Scientist: How does a nanobody grip a site where greasy side chains, charges and exposed backbone lie together? The target is a bacterial GIY-YIG domain-containing protein.

Target sequence: MNRAWIYIVLCSDGSYYVGSTTDLEQRINDHNSSRYEGYTSSRLPVKLLWSSEFSDIRYAFEYERKIKKWSRAKKEALMRGDYDLLHILSRSTAMKERRSV

Starting nanobody: QVQLQESGGGLVQPGGSLRLSCAASGFTFRLFNMYWVRQAPEKGLEWVSTIYIDGDITYYKDSVKGRFTVSRDNAKNTLYLQMNSLKPEDAAQYYCATNLGGPIGTLYRGQGTQVTVSS

Computed backbone of the complex, before any changes:
């Protein structure tokens, strides 16, 4: 297993759900087929809005935990790729690593 | 191997138009948001536009709204940027980019294509 994803979905109630998986398309199918119990099961259908892929599953878990706690505004800045705004809102360490020095 | 290849840049007069293309390969294009970013000499990398996975959601930097239109064709693995009413401040190296292969907040980008706006 050498691929991992973080993803953000839009739930039917307009909320965001952040998850991680090793098979993104299967996980989204599981959400929408009610095979994934939890937050989203009462908020279907979900729509995939954003994903990022990693070769190290530990990074996917670490970043999922961080991003889950982010404000709605920070999640939206991330999804849009507005890293200047995201940097202003949070001074994210991951965002600093992204930028060239 | 992942590749993003930008094309369609060139020299244009103020008020002119250009259409940029970005050919993607080596990843499942339809699963990723795509971005246009640009870099002018002596300036940092600047976000320009975003298009979401299915193409229905788009965002633009305020200074390009109404002049630029981003689009994608998921069947052809291609991202586009239609640039109209070009201004001297739009001159830059333009890159397509996506969230691939790095820490959160990193974007994988291509080699870029140069847009020059001068009289």
């Amino acid at each position: 297993m050498n691929r991992a994803w973080i993803y953000i979905v839009l739930c039917s109630d307009g909320s965001y759900y952040v998850g991680s998986t090793t098979d993104l398309e299967q996980r989204i199918n599981d959400h929408n087929s009610s095979r994934y119990e939890g937050y989203t099961s009462s908020r279907l259908p979900v729509k995939l809005l954003w994903s990022s892929e990693f070769s190290d599953i530990r990074y996917a878990f670490e970043y999922e935990r961080k991003i889950k706690k982010w404000s709605r505004a920070k999640k939206e800045a991330l999804m849009r790729g507005d890293y200047d705004l995201l940097h202003i809102l949070s001074r994210s360490t991951a965002m600093k690593e992204r930028r060239s020095v | 191997q992942v590749q993003l290849q930008e094309s369609g840049g060139g020299l244009v007069q103020p008020g002119g138009s250009l259409r940029l293309s970005c050919a993607a390969s080596g990843f499942t294009f339809r699963l990723f948001n795509m971005y246009w970013v640009r870099q002018a000499p002596e300036k940092g990398l600047e976000w320009v536009s975003t298009i979401y996975i299915d193409g229905d959601i788009t965002y633009y930097k305020d200074s390009v709204k109404g002049r630029f239109t981003v689009s994608r064709d998921n069947a052809k693995n291609t991202l586009y940027l239609q640039m109209n009413s070009l201004k001297p401040e739009d001159a830059a190296q333009y890159y397509c980019a996506t969230n691939l292969g790095g820490p959160i907040g990193t974007l994988y980008r291509g080699q870029g294509t140069q847009v020059t706006v001068s009289s």

Colleague: It has to cover the nonpolar surface while giving buried polar groups partners. All structures and effects here come from computation rather than experiment. Numbering is sequential along each chain, not an antibody scheme.

Scientist: Take Y35A/Y52D/G102A. In CDR1, Y35 hydrogen-bonds to the target's M79 backbone and touches its R80 and G81. CDR2's Y52 covers target L49 and M79, and CDR3's G102 grazes target F54.

Colleague: Predicted affinity is far lower than at the start, and no reliable pose emerges. Losing two aromatic rings may be responsible, but the changes aren't separated.

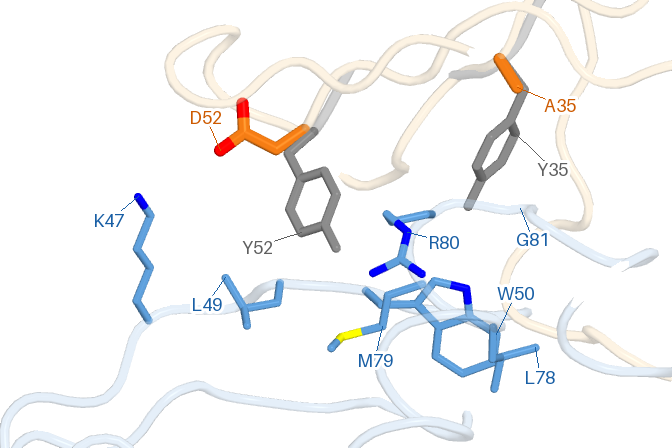
Y35A/Y52D laid onto the earlier pose near target L49, M79 and R80, with old side chains gray, new ones orange and target residues blue. Only one of the repeated predictions is pictured each time, with dashes for its possible hydrogen bonds; the text counts only contacts that most of the models share.

Scientist: What about R30A? The binder's R30 forms a salt bridge with target E25.

Colleague: It is predicted to be harmful. Alanine makes no lasting contact, and new hydrogen bonds elsewhere apparently don't repay the lost charge pair.

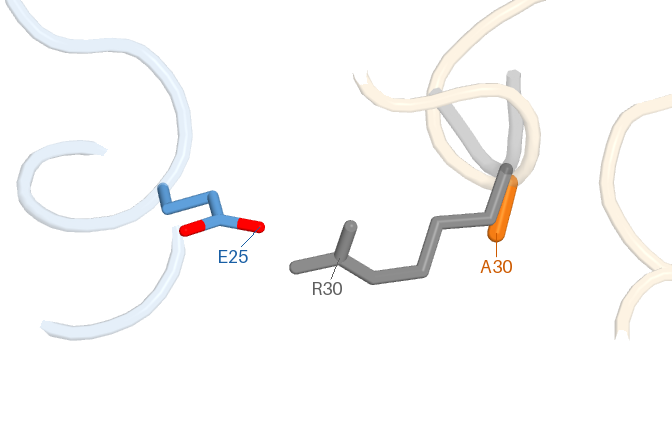
R30A beside target E25.

Scientist: And I104M, in CDR3? The isoleucine nestles among target I6, W50, F54, Y63 and I67.

Colleague: That is predicted to be harmless but no gain, so the start remains the current lead. Methionine touches target Y63 and W70, while binder P103 takes over target I6 and W50, perhaps compensating.

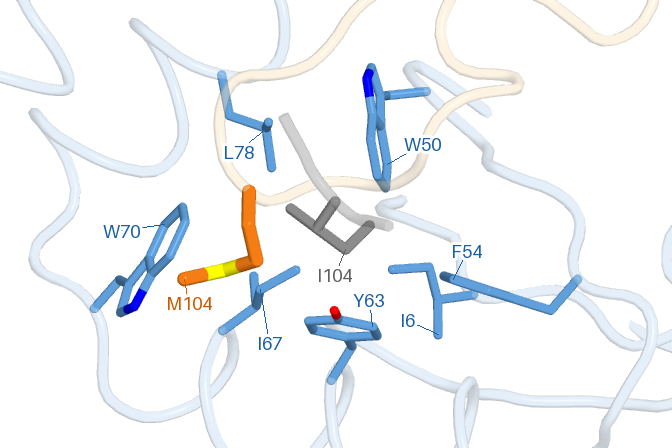
I104M among target I6, W50, Y63 and W70.

Scientist: How does F32Y/G102D/T106G fare? CDR1's F32 rests on target E53. In CDR3, G102 grazes target F54, and T106 brushes target Y83 and R98.

Colleague: Predicted affinity is higher, making this the current lead. Y32 touches target S52 and hydrogen-bonds to the target's E53 backbone, D102 hydrogen-bonds to target Y63, and G106 only brushes target Y83. The added polar bonds plausibly help, though no single change can take the credit.

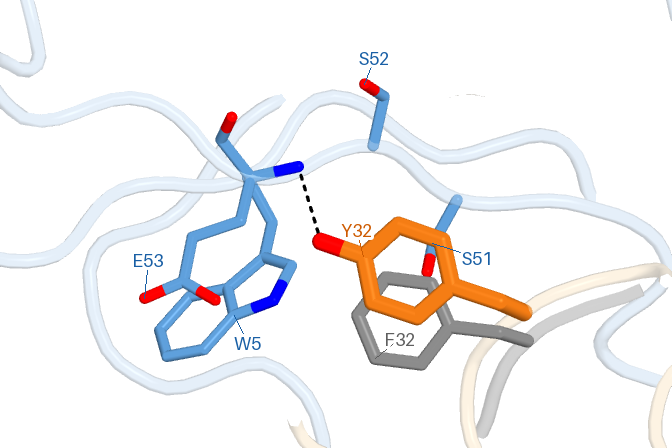
F32Y with target W5, S51, S52 and E53.

Scientist: Consider D54E in CDR2, where aspartate forms a salt bridge with target K47.

Colleague: The change is predicted to be helpful and joins the current lead. Glutamate makes the same bridge. Its extra reach may ease the geometry, but the contacts don't explain the gain.

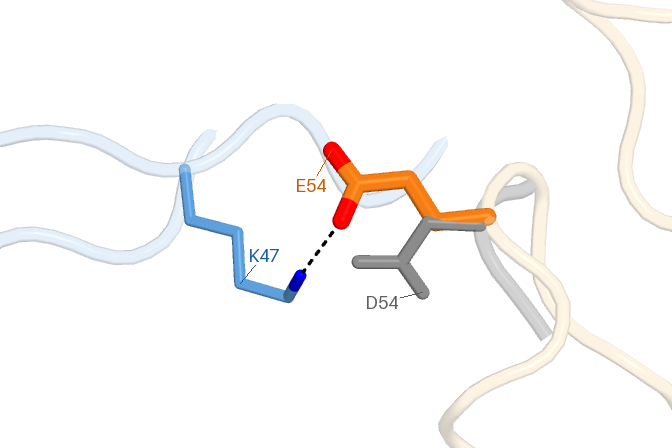
D54E beside target K47.

Scientist: What of Y52F/I53P/G106L? Y52 covers target L49 and M79, its neighbour I53 lies against target L48, L49 and W50, and G106 brushes target Y83.

Colleague: Predicted affinity is much lower. The pose moves: F52 keeps its partners, P53 retains only target L49, and L106 meets target R98. Proline may distort CDR2, though the other changes could contribute.

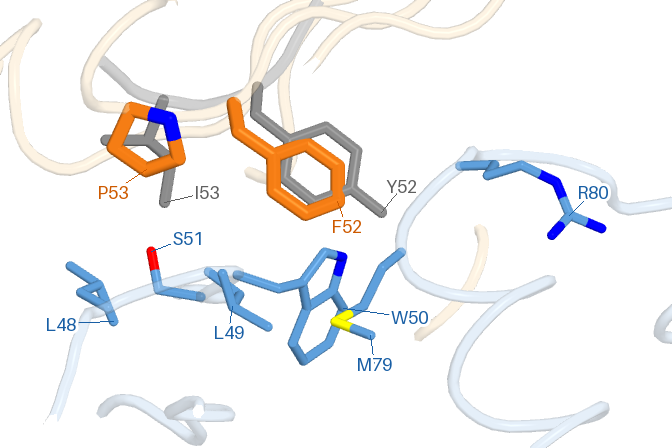
I53P/Y52F near target L48, L49, W50 and M79.

Scientist: And N33I? This CDR1 asparagine hydrogen-bonds to the target backbone at L49 and M79.

Colleague: It is predicted to be very harmful, and the design finds no dependable pose. Isoleucine's side chain cannot hydrogen-bond, so it probably leaves those backbone groups unsatisfied.

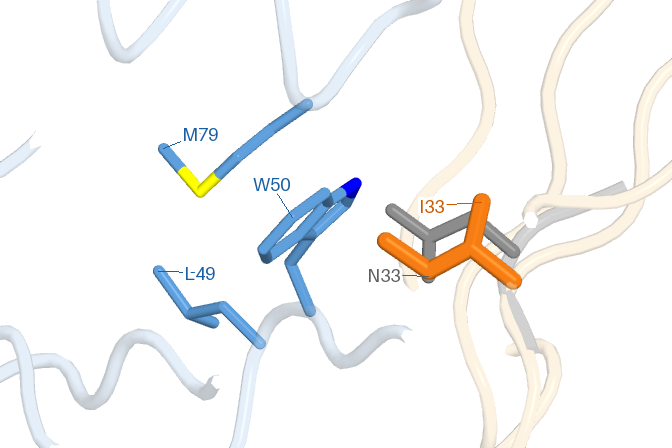
N33I near target L49, W50 and M79.

Scientist: What happens with G106F, where glycine just skims target Y83?

Colleague: Predicted affinity is far lower. Phenylalanine also only skims that residue, while binder T28 loses its hydrogen bond to target R3, and binder E54 its bridge to target K47. The bulk may disturb CDR3's shape without earning useful contact.

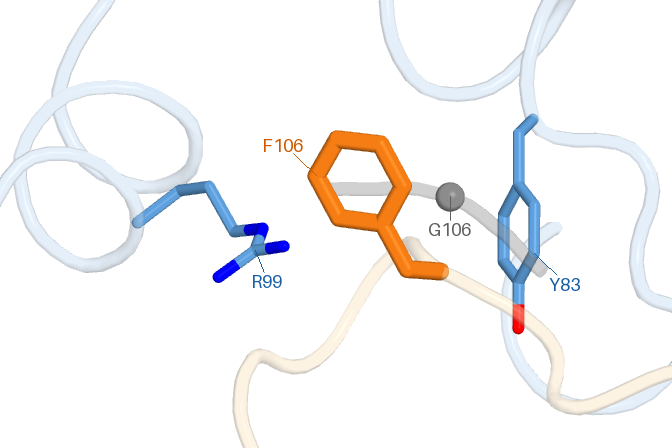
G106F near target Y83 and R99.

Scientist: How about F27N? In CDR1, F27 has no stable contact with the target.

Colleague: Here predicted affinity is higher, and this becomes the current lead. N27 has no stable contact either, but binder Y32 gains packing and a hydrogen bond with target W5, and binder L31 touches target E25. Some bonds disappear, including binder E54's salt bridge. The benefit may be indirect, through CDR1 settling differently.

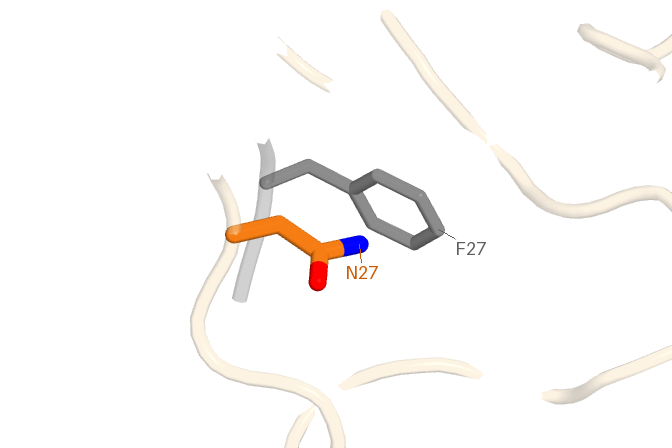
F27N, with no target residue near enough to draw.

Scientist: And I104W? In the current lead, I104 sits against target Y63 and W70.

Colleague: The change is predicted to be strongly harmful. Tryptophan keeps both partners and adds target H87, so the contacts don't explain it. The large ring may fit awkwardly.

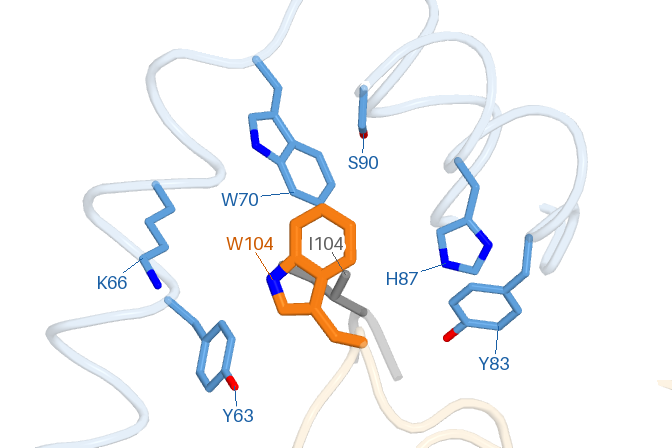
I104W among target Y63, W70 and H87.

Scientist: Take L31N/N33M/P103Y. L31 touches target L24 and E25, and its backbone bonds to target S51. N33 holds the target's L49 and M79 backbone. P103 rests on target W50 and Y63, its backbone bonding to target Y83.

Colleague: Predicted affinity is much lower. In a shifted pose, N31 keeps the old contacts and adds target W5, M33 merely touches target W50, and Y103 trades target W50 and Y83 for target E97. Losing asparagine's bonds is a likely cause, given N33I.

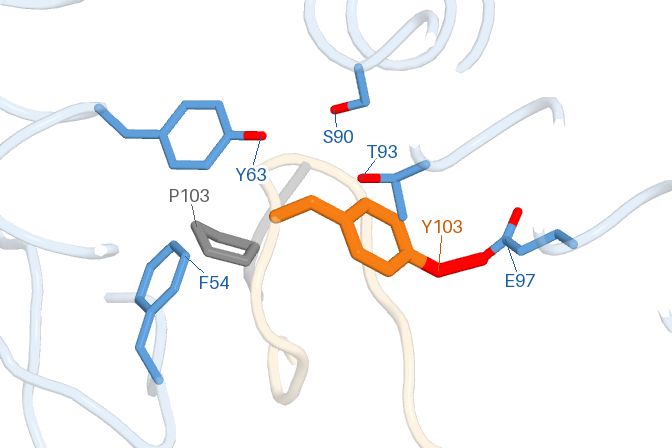
P103Y near target F54, Y63 and E97, with the old binder laid onto the new pose.

Scientist: What about Y52V/P103V/G106I? Y52 covers target L49 and M79, P103 engages target W50, Y63 and Y83, and G106 skims that same Y83.

Colleague: Together they are predicted to be very harmful. The binder shifts, V52 hardly reaches target L49, V103 only grazes target Y63, and I106 has no lasting partner. Two nonpolar patches loosen, which probably contributes.

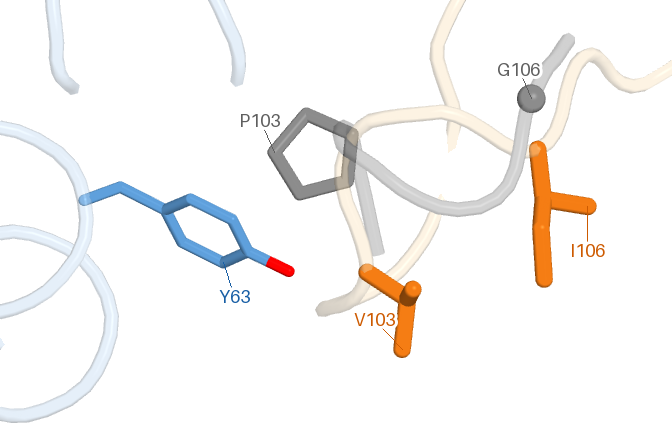
P103V/G106I near target Y63, with the old binder laid onto the new pose.

Scientist: And Y35L alone? Y35 bonds to the target's M79 backbone and lies against its R80 and G81.

Colleague: That makes predicted affinity far lower. Leucine keeps only target G81, suggesting that greasiness cannot replace tyrosine's reach and hydroxyl.

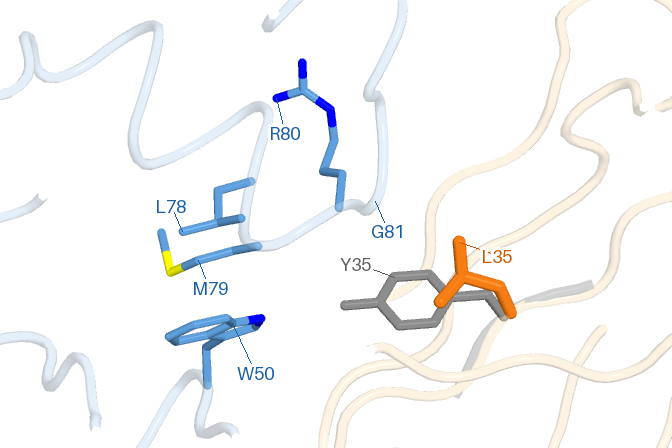
Y35L near target M79, R80 and G81.

Scientist: Consider N33M/T50Y/I104L. N33 bonds to the target's L49 and M79 backbone, CDR2's T50 touches target R80 and bonds to its backbone, and I104 meets target Y63 and W70.

Colleague: This design is predicted to have much lower affinity. M33 leans on target L49 and W50, Y50 grazes target M79, and L104 keeps isoleucine's partners. The lost hydrogen bonds to the target backbone are the likeliest cost.

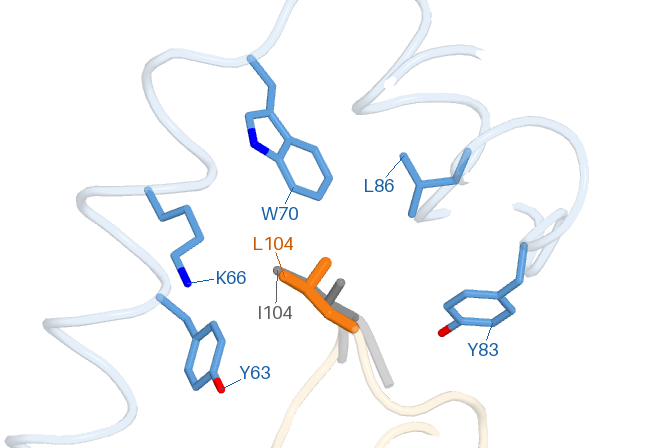
I104L near target Y63, K66 and W70.

Scientist: How does Y35K/D56S/I104Y do? Y35 engages target M79, R80 and G81, CDR2's D56 now forms a salt bridge with target K47, and I104 contacts target Y63 and W70.

Colleague: The combination is predicted to be severely harmful. K35 retains only target G81, S56 loses the bridge, and Y104 scarcely reaches target Y63. Any of these losses could matter.

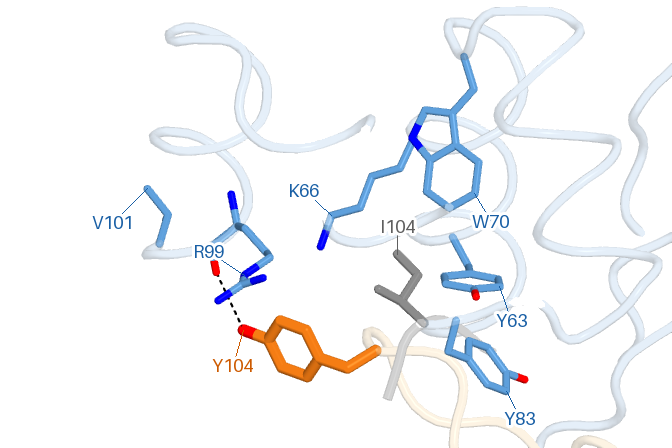
I104Y near target Y63, W70 and Y83.

Scientist: And Y52F/L100K/I104N? Y52 covers target L49 and M79, CDR3's L100 brushes target S52 and E53, and I104 rests on target Y63 and W70.

Colleague: Predicted affinity is far lower. The pose moves, with F52 and K100 keeping the old contacts. N104 only grazes target Y63, which binder D102 releases. A small polar residue probably suits this aromatic patch poorly, though that change isn't isolated.

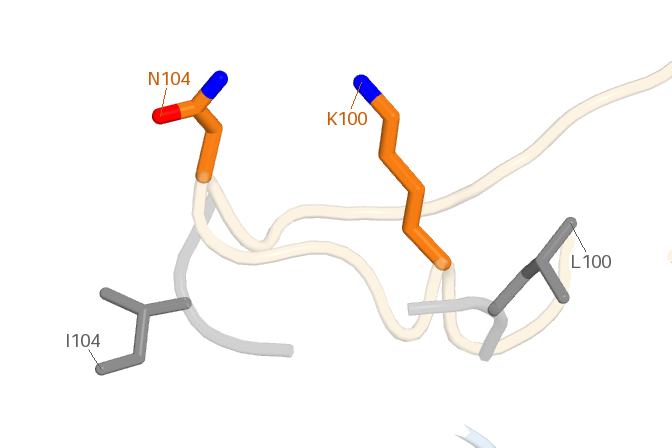
I104N/L100K, with the old binder laid onto the new pose and no target residue near enough to draw.

Scientist: Which design is best overall?

Colleague: The one carrying F27N/F32Y/D54E/G102D/T106G. Its predicted affinity is far higher than the start's, and its interface is modelled with confidence.

Final sequence: QVQLQESGGGLVQPGGSLRLSCAASGNTFRLYNMYWVRQAPEKGLEWVSTIYIEGDITYYKDSVKGRFTVSRDNAKNTLYLQMNSLKPEDAAQYYCATNLGDPIGGLYRGQGTQVTVSS

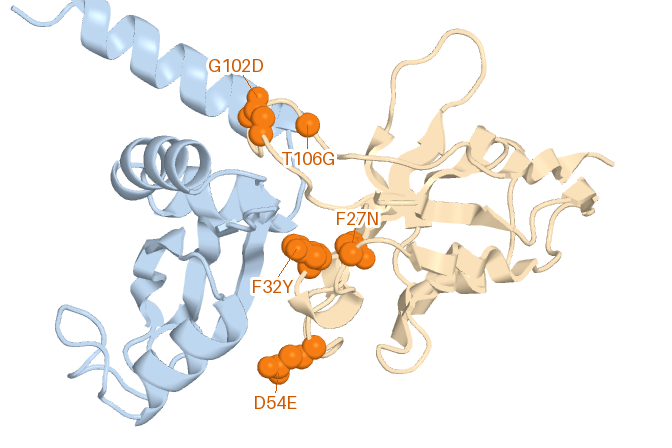
The final complex, with the target pale blue, the binder pale orange and side chains that differ from the start as orange spheres.

Scientist: So what does this target want from a binder?

Colleague: The predictions favor side chains that hydrogen-bond to the target backbone at L49, M79 and R80: binder N33 and Y35 most clearly, and probably T50. They favor a positive charge at binder 30, facing target E25, and a medium-sized nonpolar residue at binder 104, against target Y63 and W70. Binder Y52, I53 and P103 supply packing, and Y32 and D102 add polar bonds, though the evidence for these comes from combined changes. Binder N27 and E54 are favored for less obvious reasons.

The predictions argue against aliphatic replacements at binder 33 and 35, tryptophan at 104 and bulk at 106.